User: How can a nanobody grip a site where greasy side chains lie among charges and exposed loop backbone? The target is the heterocyst protein HesB from Trichormus variabilis.

Target sequence: MTVTLTEKAEFRLRAFLRGSAKDANETTKGIRISVKDGGCSGYEYLMDVTSQPQPDDLVSQQGSVLVYVDAKSAPLLEGIVIDFVEGLVESGFKFTNPNATSTCGCGKSFKAGDCSPEGVPCS

Starting nanobody: QVQLVESGGGLVQPGGSLRLSCAASGFTSEEILRLYMGWFRQAPGQGLEAVAAINADGGRTYYADSVKGRFTISRDNSKNTLYLQMNSLRAEDTAVYYCAARDFLGYVRNRSFDYWGQGTLVTVSS

In silico complex, binder last:
């Protein structure tokens, strides 16, 4: 399972992890990544802080950031690159996903495989 | 209940100053530490324009070219409050100003900014 954080994404996620923790010694705290079916007629990315990954989560150390990947989502996330952009108009994590056949205009969802999208607005 | 409430708008003469505040309530202290916040404005008959933005710890700020050098965005995370100091105001700054916030984590269901205030009117007129 290959997940890549760019230098900017790693830095921003590290800041989030430190800002959320009084117990800076917590060694299992990391970012859990999964997809939720149904957004923009396809899959939506979910990214959250956790110290309690699922037992079957795939684990990747990306610099100083632990990345947990939901096992059911892993085939749809293989080879994903997560970048971070920050500015006046655009801000947030940017996902480059080789498994996506299309991405909605907002970039927060994608279509993959043989799924036929419903006419659902980006959300 | 998450809520953003703007204040500090009003009537001011050209060259004057105003300070807008945005009170953020209903966020946990953990959520506050990851919010990206900004100010937007909409003049009569115009589209929505991004004015300024600030990252969660206040270390990085961004400004529209039209306001650089005149406006300063800041935040006080201990008071959960976002500020916009507006100096050297011009007639073209007349607009409804909106506070907005974005959480970069969680389920991705929204556009660029997830939370919006109801706006405060700023009128710059002789």
């Amino acid at each position: 399972m290959t997940v890549t954080l760019t230098e900017k994404a790693e830095f921003r996620l590290r800041a989030f992890l430190r800002g959320s923790a009084k117990d800076a010694n917590e060694t299992t705290k990391g970012i859990r990544i999964s997809v939720k079916d149904g957004g923009c007629s396809g899959y939506e990315y979910l990214m959250d802080v956790t110290s309690q990954p699922q037992p079957d989560d795939l684990v990747s150390q990306q610099g100083s950031v632990l990345v947990y990947v939901d096992a059911k989502s892993a085939p749809l996330l293989e080879g994903i690159v997560i970048d971070f952009v920050e500015g006046l108009v655009e801000s947030g994590f940017k996902f480059t996903n080789p498994n996506a056949t299309s991405t909605c205009g907002c970039g927060k969802s994608f279509k993959a495989g043989d799924c036929s999208p419903e006419g659902v607005p980006c959300s | 209940q998450v809520q953003l409430v703007e204040s500090g708008g009003g009537l001011v003469q050209p060259g004057g100053s105003l300070r807008l505040s945005c009170a953020a309530s209903g966020f946990t202290s953990e959520e506050i530490l990851r919010l990206y916040m900004g100010w937007f404005r909409q003049a009569p008959g115009q589209g929505l324009e991004a004015v300024a933005a600030i990252n969660a710890d206040g270390g990085r700020t961004y400004y529209a070219d039209s306001v650089k050098g005149r406006f300063t965005i800041s935040r006080d995370n201990s008071k959960n409050t976002l500020y916009l100091q507006m100096n050297s105001l011009r007639a073209e700054d007349t607009a409804v100003y909106y506070c907005a916030a974005r959480d970069f984590l969680g389920y991705v269901r929204n556009r660029s900014f997830d939370y919006w205030g109801q706006g405060t009117l700023v009128t710059v007129s002789s």

Reply: It has to cover nonpolar surface while finding partners for the polar groups it buries. Every structure and effect on binding here is a computational prediction, not a measurement. Numbering is sequential along each chain, and residues are the binder's unless assigned to the target.

User: Is L33E+Y36R harmful or helpful to the complex?

Reply: Harmful, by prediction. L33 only grazes target G19, but Y36 rests against target E86 and S91 and hydrogen-bonds to the target's G87 backbone. Losing that ring may be the cost, though this candidate has no reliable pose.

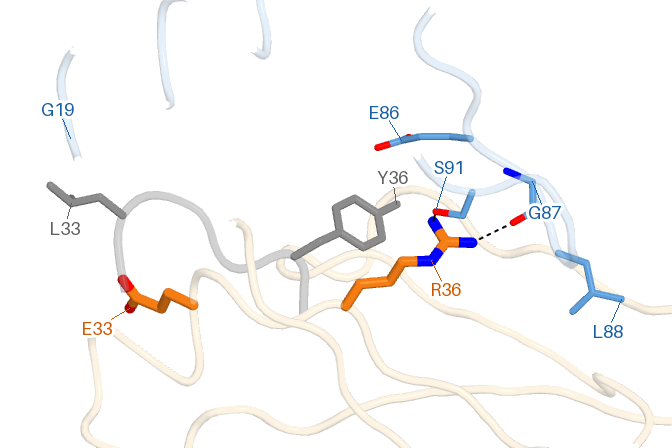
Y36R+L33E near target G19, E86 and G87, with old side chains gray, new ones orange and target residues blue. Only one of the repeated predictions is pictured each time, with dashes for its possible hydrogen bonds; the description keeps to bonds found in a majority of the models.

User: Does Y62K+R109T make a better binder?

Reply: No, it is predicted to be about the same, so the starting design stays. Y62 lines target E86, G87 and L88, hydrogen-bonding to the glutamate, while R109 brushes target E44. The new pose is too uncertain to explain this tolerance.

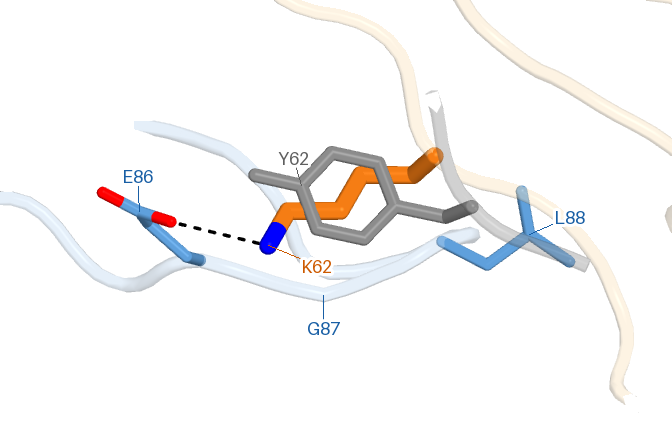
Y62K beside target E86, G87 and L88.

User: True or false: with F104P+L105F, predicted binding falls below that of the best design so far.

Reply: True, it is expected to bind less well. F104 nestles among target F16, F84 and F93, and L105 meets target F16 and M47. No dependable pose emerges, but proline may distort CDR3, or the larger residue at 105 may crowd it.

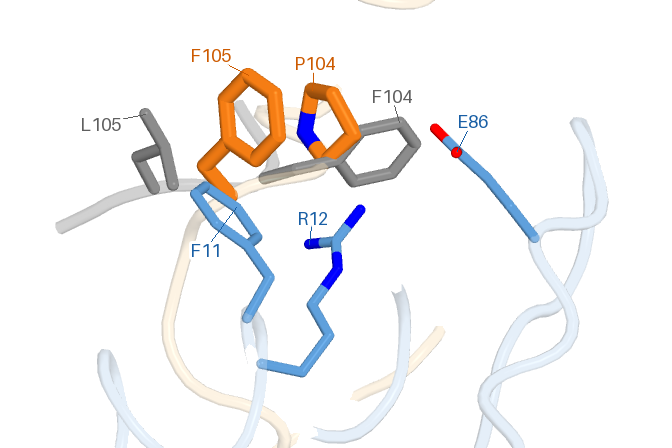
F104P+L105F, with the old binder laid onto the new pose, near target F11, R12 and E86.

User: Is binding worse or better with R60D+R102T?

Reply: Worse, as modelled, with no trustworthy pose. R60 scarcely reaches target E86, which aspartate might repel. R102, although close to the like-charged target K108, donates a hydrogen bond to the target's S91 backbone, and threonine is probably too short to keep it.

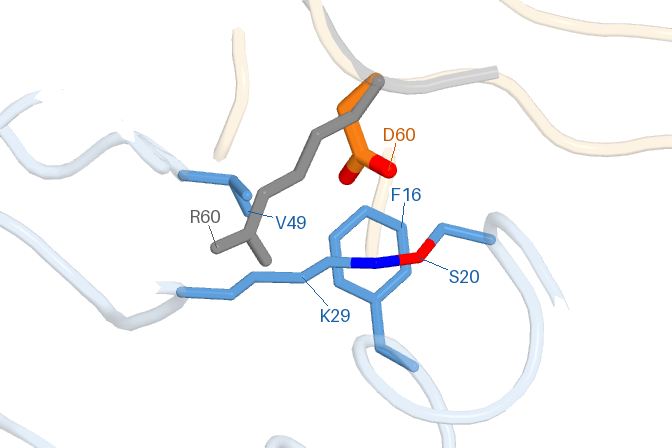
R60D, with the old binder overlaid on the new pose, and target F16, S20, K29 and V49.

User: How would Y36R+A53I change engagement with the target?

Reply: It weakens predicted engagement. Y36 again gives up its fit against the loop around target G87, and A53, which skims target L88, gains bulk. Both candidates containing Y36R lose, suggesting the tyrosine matters, but neither isolates it or yields a clear pose.

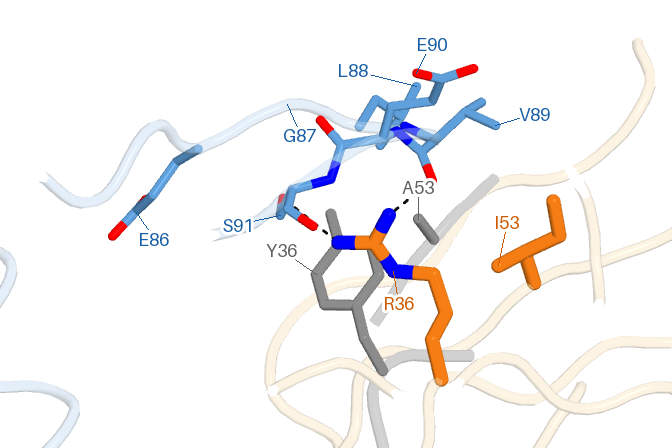
Y36R+A53I along the target loop from E86 to S91.

User: Is R60S+F104E+Y107P harmful or helpful?

Reply: Helpful, in the prediction, and this becomes the best design so far. E104 keeps the old ring's contacts with target F16 and F84 and adds a salt bridge to target R12. Y107 lay against target K36 and L46, whereas P107 just grazes target Y45. Position 60 still only brushes target E86.

The pose shifts: D57 also pairs with target R12, while G106 loses its backbone hydrogen bond to target M47. Pairing that arginine plausibly helps, though no mutation is tested alone.

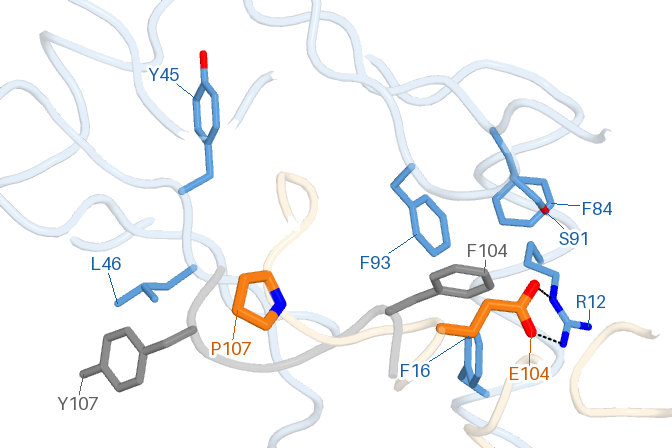
F104E+Y107P with target R12, F16, Y45 and F84.

User: Does R102Y+E104F improve this binder?

Reply: No, it makes a worse one, by prediction. It removes both the arginine that bonds to the target's S91 backbone and the glutamate paired with target R12. Either loss could matter, and the new placement is uncertain.

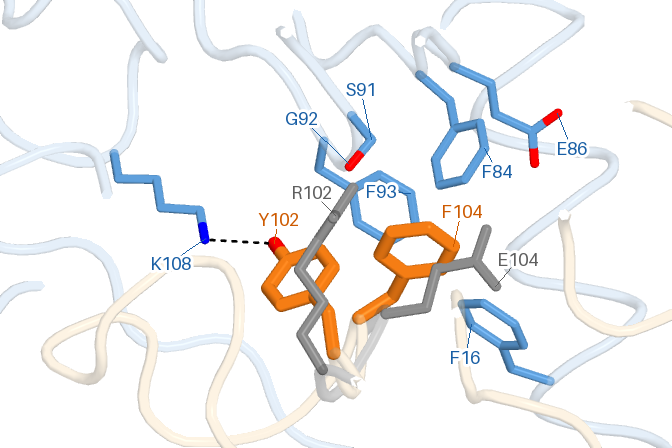
E104F+R102Y among target F16, F84, S91 and K108.

User: True or false: with D57I+E104Q, predicted binding falls below that of the best design so far.

Reply: False; it is now expected to bind better, and both mutations carry forward. The salt bridges to target R12 disappear, but I57 in CDR2 settles against A15 and F16 on the target helix. Q104 stays on target F16, and S60 hydrogen-bonds to target R12. Nonpolar cover for the helix may outweigh the lost charge pairing.

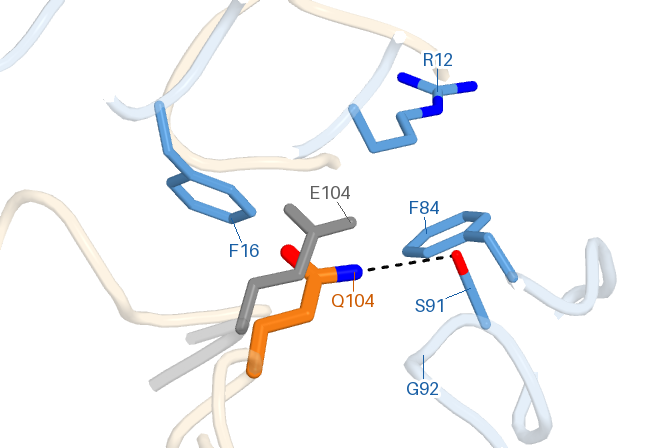
E104Q near target R12, F16, F84 and S91.

User: Is binding worse or better with N55D+Q104L?

Reply: Neither; predicted binding is about unchanged, and the pair is dropped. Position 55 goes from a glancing contact to a salt bridge with target R12, and L104 reaches target F84 as well as F16. However, S60 and Y62 lose hydrogen bonds to target R12 and E86 respectively, perhaps cancelling the gains.

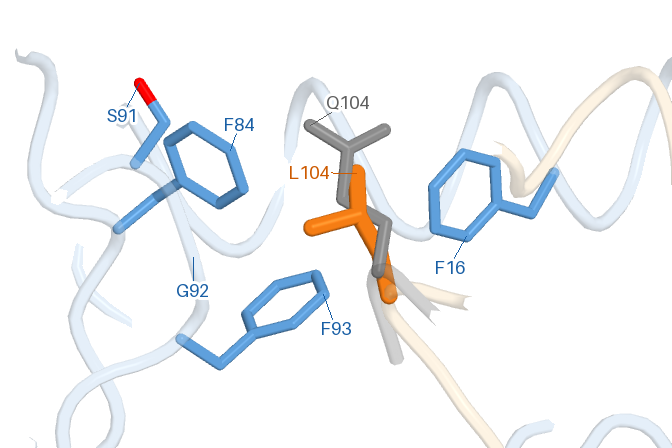
Q104L beside target F16, F84 and F93.

User: How would P107K+V108T change engagement?

Reply: It leaves modelled engagement much the same, so neither is kept. Both old residues make only light contact. T108 hydrogen-bonds to the target's Y45 backbone and meets target F95, but K107 lands near the positive target K36, and L105 leaves target F16. These changes may offset one another.

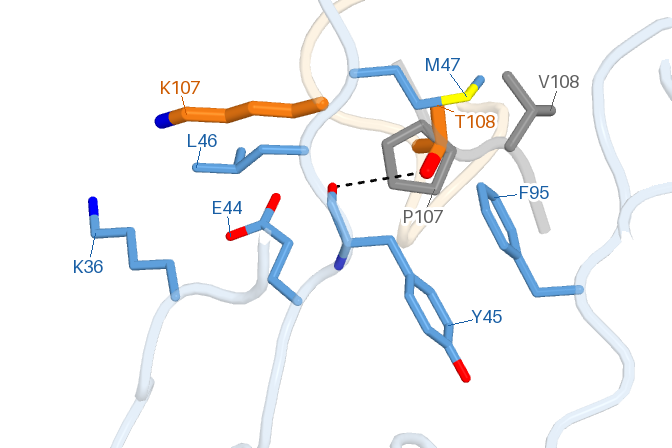
V108T+P107K, with the old binder laid onto the new pose, near target K36, E44, Y45 and F95.

User: Is S60Q+F113Y harmful or helpful?

Reply: Roughly neutral, as computed, and the candidate is set aside. Q60 loses serine's hydrogen bond to target R12, and Y113 only skims target V89, where phenylalanine sat snugly. The pose shifts, bringing E30 and L33 onto target S20 and G19, which may compensate.

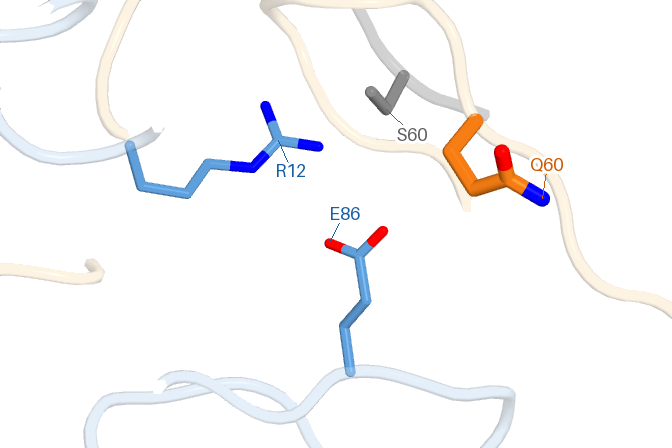
S60Q near target R12 and E86.

User: Does N55D+R111G make a better binder?

Reply: Yes, it is predicted to, and both mutations are kept. N55 hardly touched target R12 and S91, whereas D55 forms a salt bridge with the first and a hydrogen bond with the second. G111 largely gives up arginine's contact with target V89. Q104 gains a hydrogen bond to the target's S91 backbone, although S60 and Y62 lose theirs to target R12 and E86. Since N55D was neutral alongside Q104L, its value may depend on its partners.

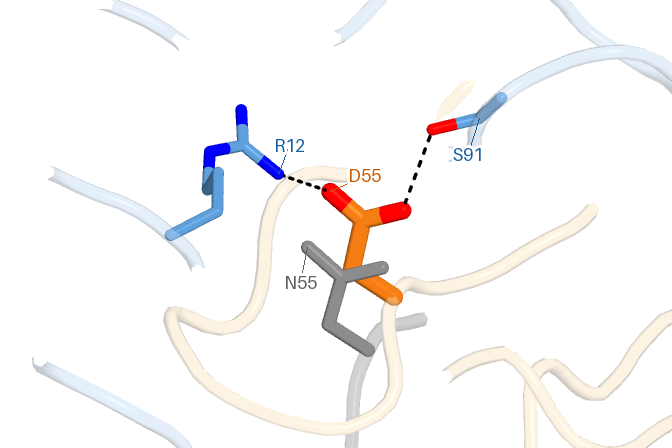
N55D with target R12 and S91.

User: True or false: with Q104L+N110F, predicted binding falls below that of the best design so far.

Reply: True, it is modelled to bind less well. L104 adds contact with target F84, and position 110 moves from target C106 to target Y45, F95 and K108. But the pose shifts, and positions 104 and 55 both lose hydrogen bonds to target S91. Extra nonpolar contact apparently fails to repay that.

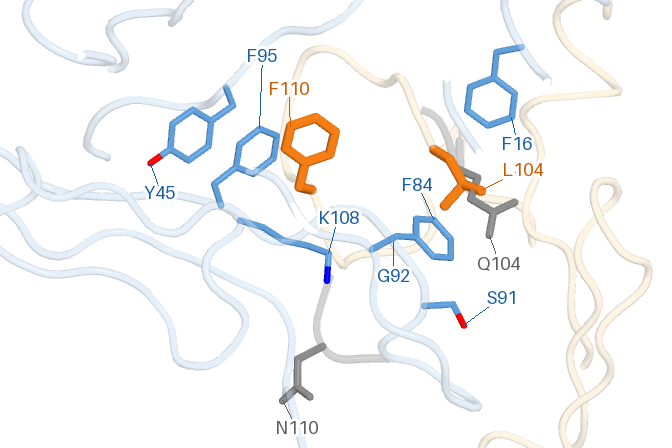
Q104L+N110F among target F16, Y45, F84, S91 and F95.

User: Is binding worse or better with I57D+Q104P?

Reply: Far worse, by prediction, and without a credible pose. Aspartate returns a charge to where isoleucine covers target A15 and F16. Proline cannot reproduce glutamine's hydrogen bonds to target S91 and may also bend CDR3.

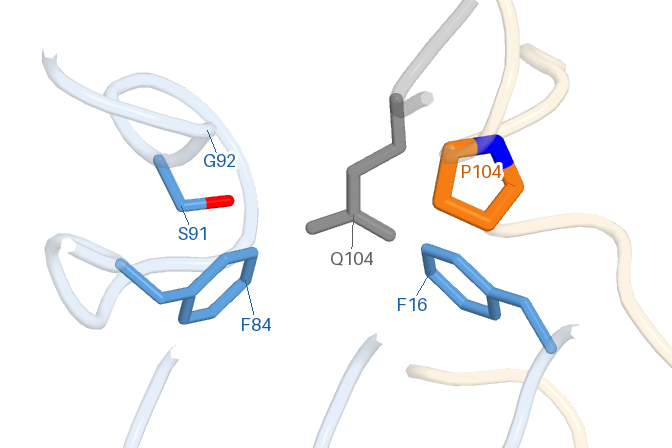
Q104P near target F16, F84 and S91.

User: How would Y62N+G111Y change engagement?

Reply: It greatly weakens predicted engagement. Y62 spans target E86, G87, L88 and S91, while the smaller N62 holds only the middle pair. Y111 regains contact with target V89, but D55 and R102 lose hydrogen bonds to target S91 and the V89 backbone. A disrupted network around this loop is a likely cause, though either mutation could be responsible.

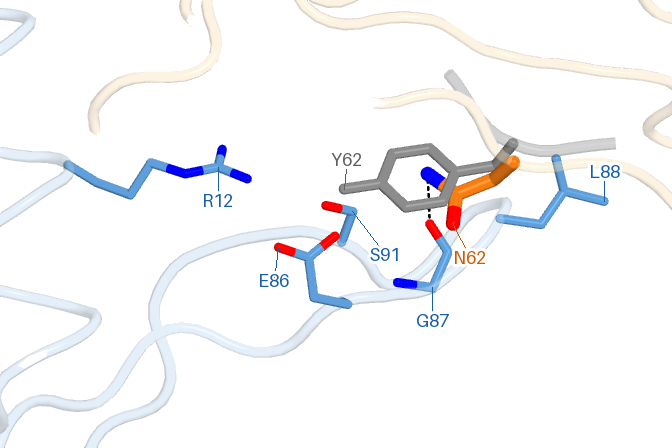
Y62N beside target E86, G87, L88 and S91.

User: Which design is best overall?

Reply: The one carrying N55D+D57I+R60S+F104Q+Y107P+R111G. It is predicted to bind far better than the start, with moderate confidence in its interface.

Final sequence: QVQLVESGGGLVQPGGSLRLSCAASGFTSEEILRLYMGWFRQAPGQGLEAVAAIDAIGGSTYYADSVKGRFTISRDNSKNTLYLQMNSLRAEDTAVYYCAARDQLGPVRNGSFDYWGQGTLVTVSS

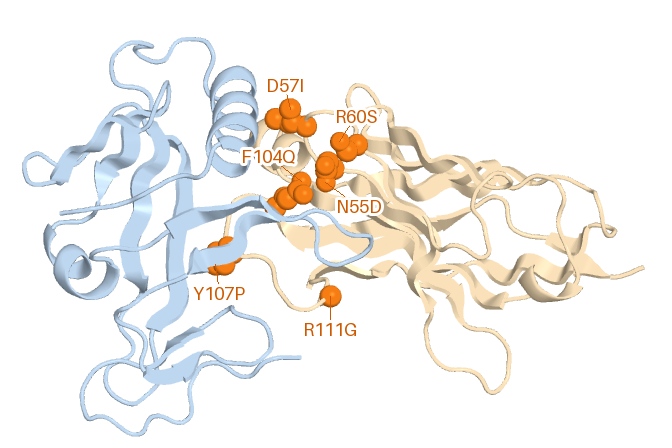
The final complex, with the target pale blue, the binder pale orange and side chains that differ from the start as orange spheres.

User: What does this target want from a binder?

Reply: The predictions favor nonpolar cover for target F16, supplied by A56, I57 and L105, beside an aspartate at 55 that pairs with target R12. Along the target loop from E86 to S91, they favor side chains that hydrogen-bond: tyrosines at 36 and 62, arginine at 102 and glutamine at 104. F40 and F113 cover target V89, while positions 60, 107 and 108 appear more tolerant.

Because the mutations come in groups, these preferences are inferences. They argue against proline at 104, replacing Y36 or R102, shrinking Y62, and trading hydrogen bonds to target S91 for greasy bulk.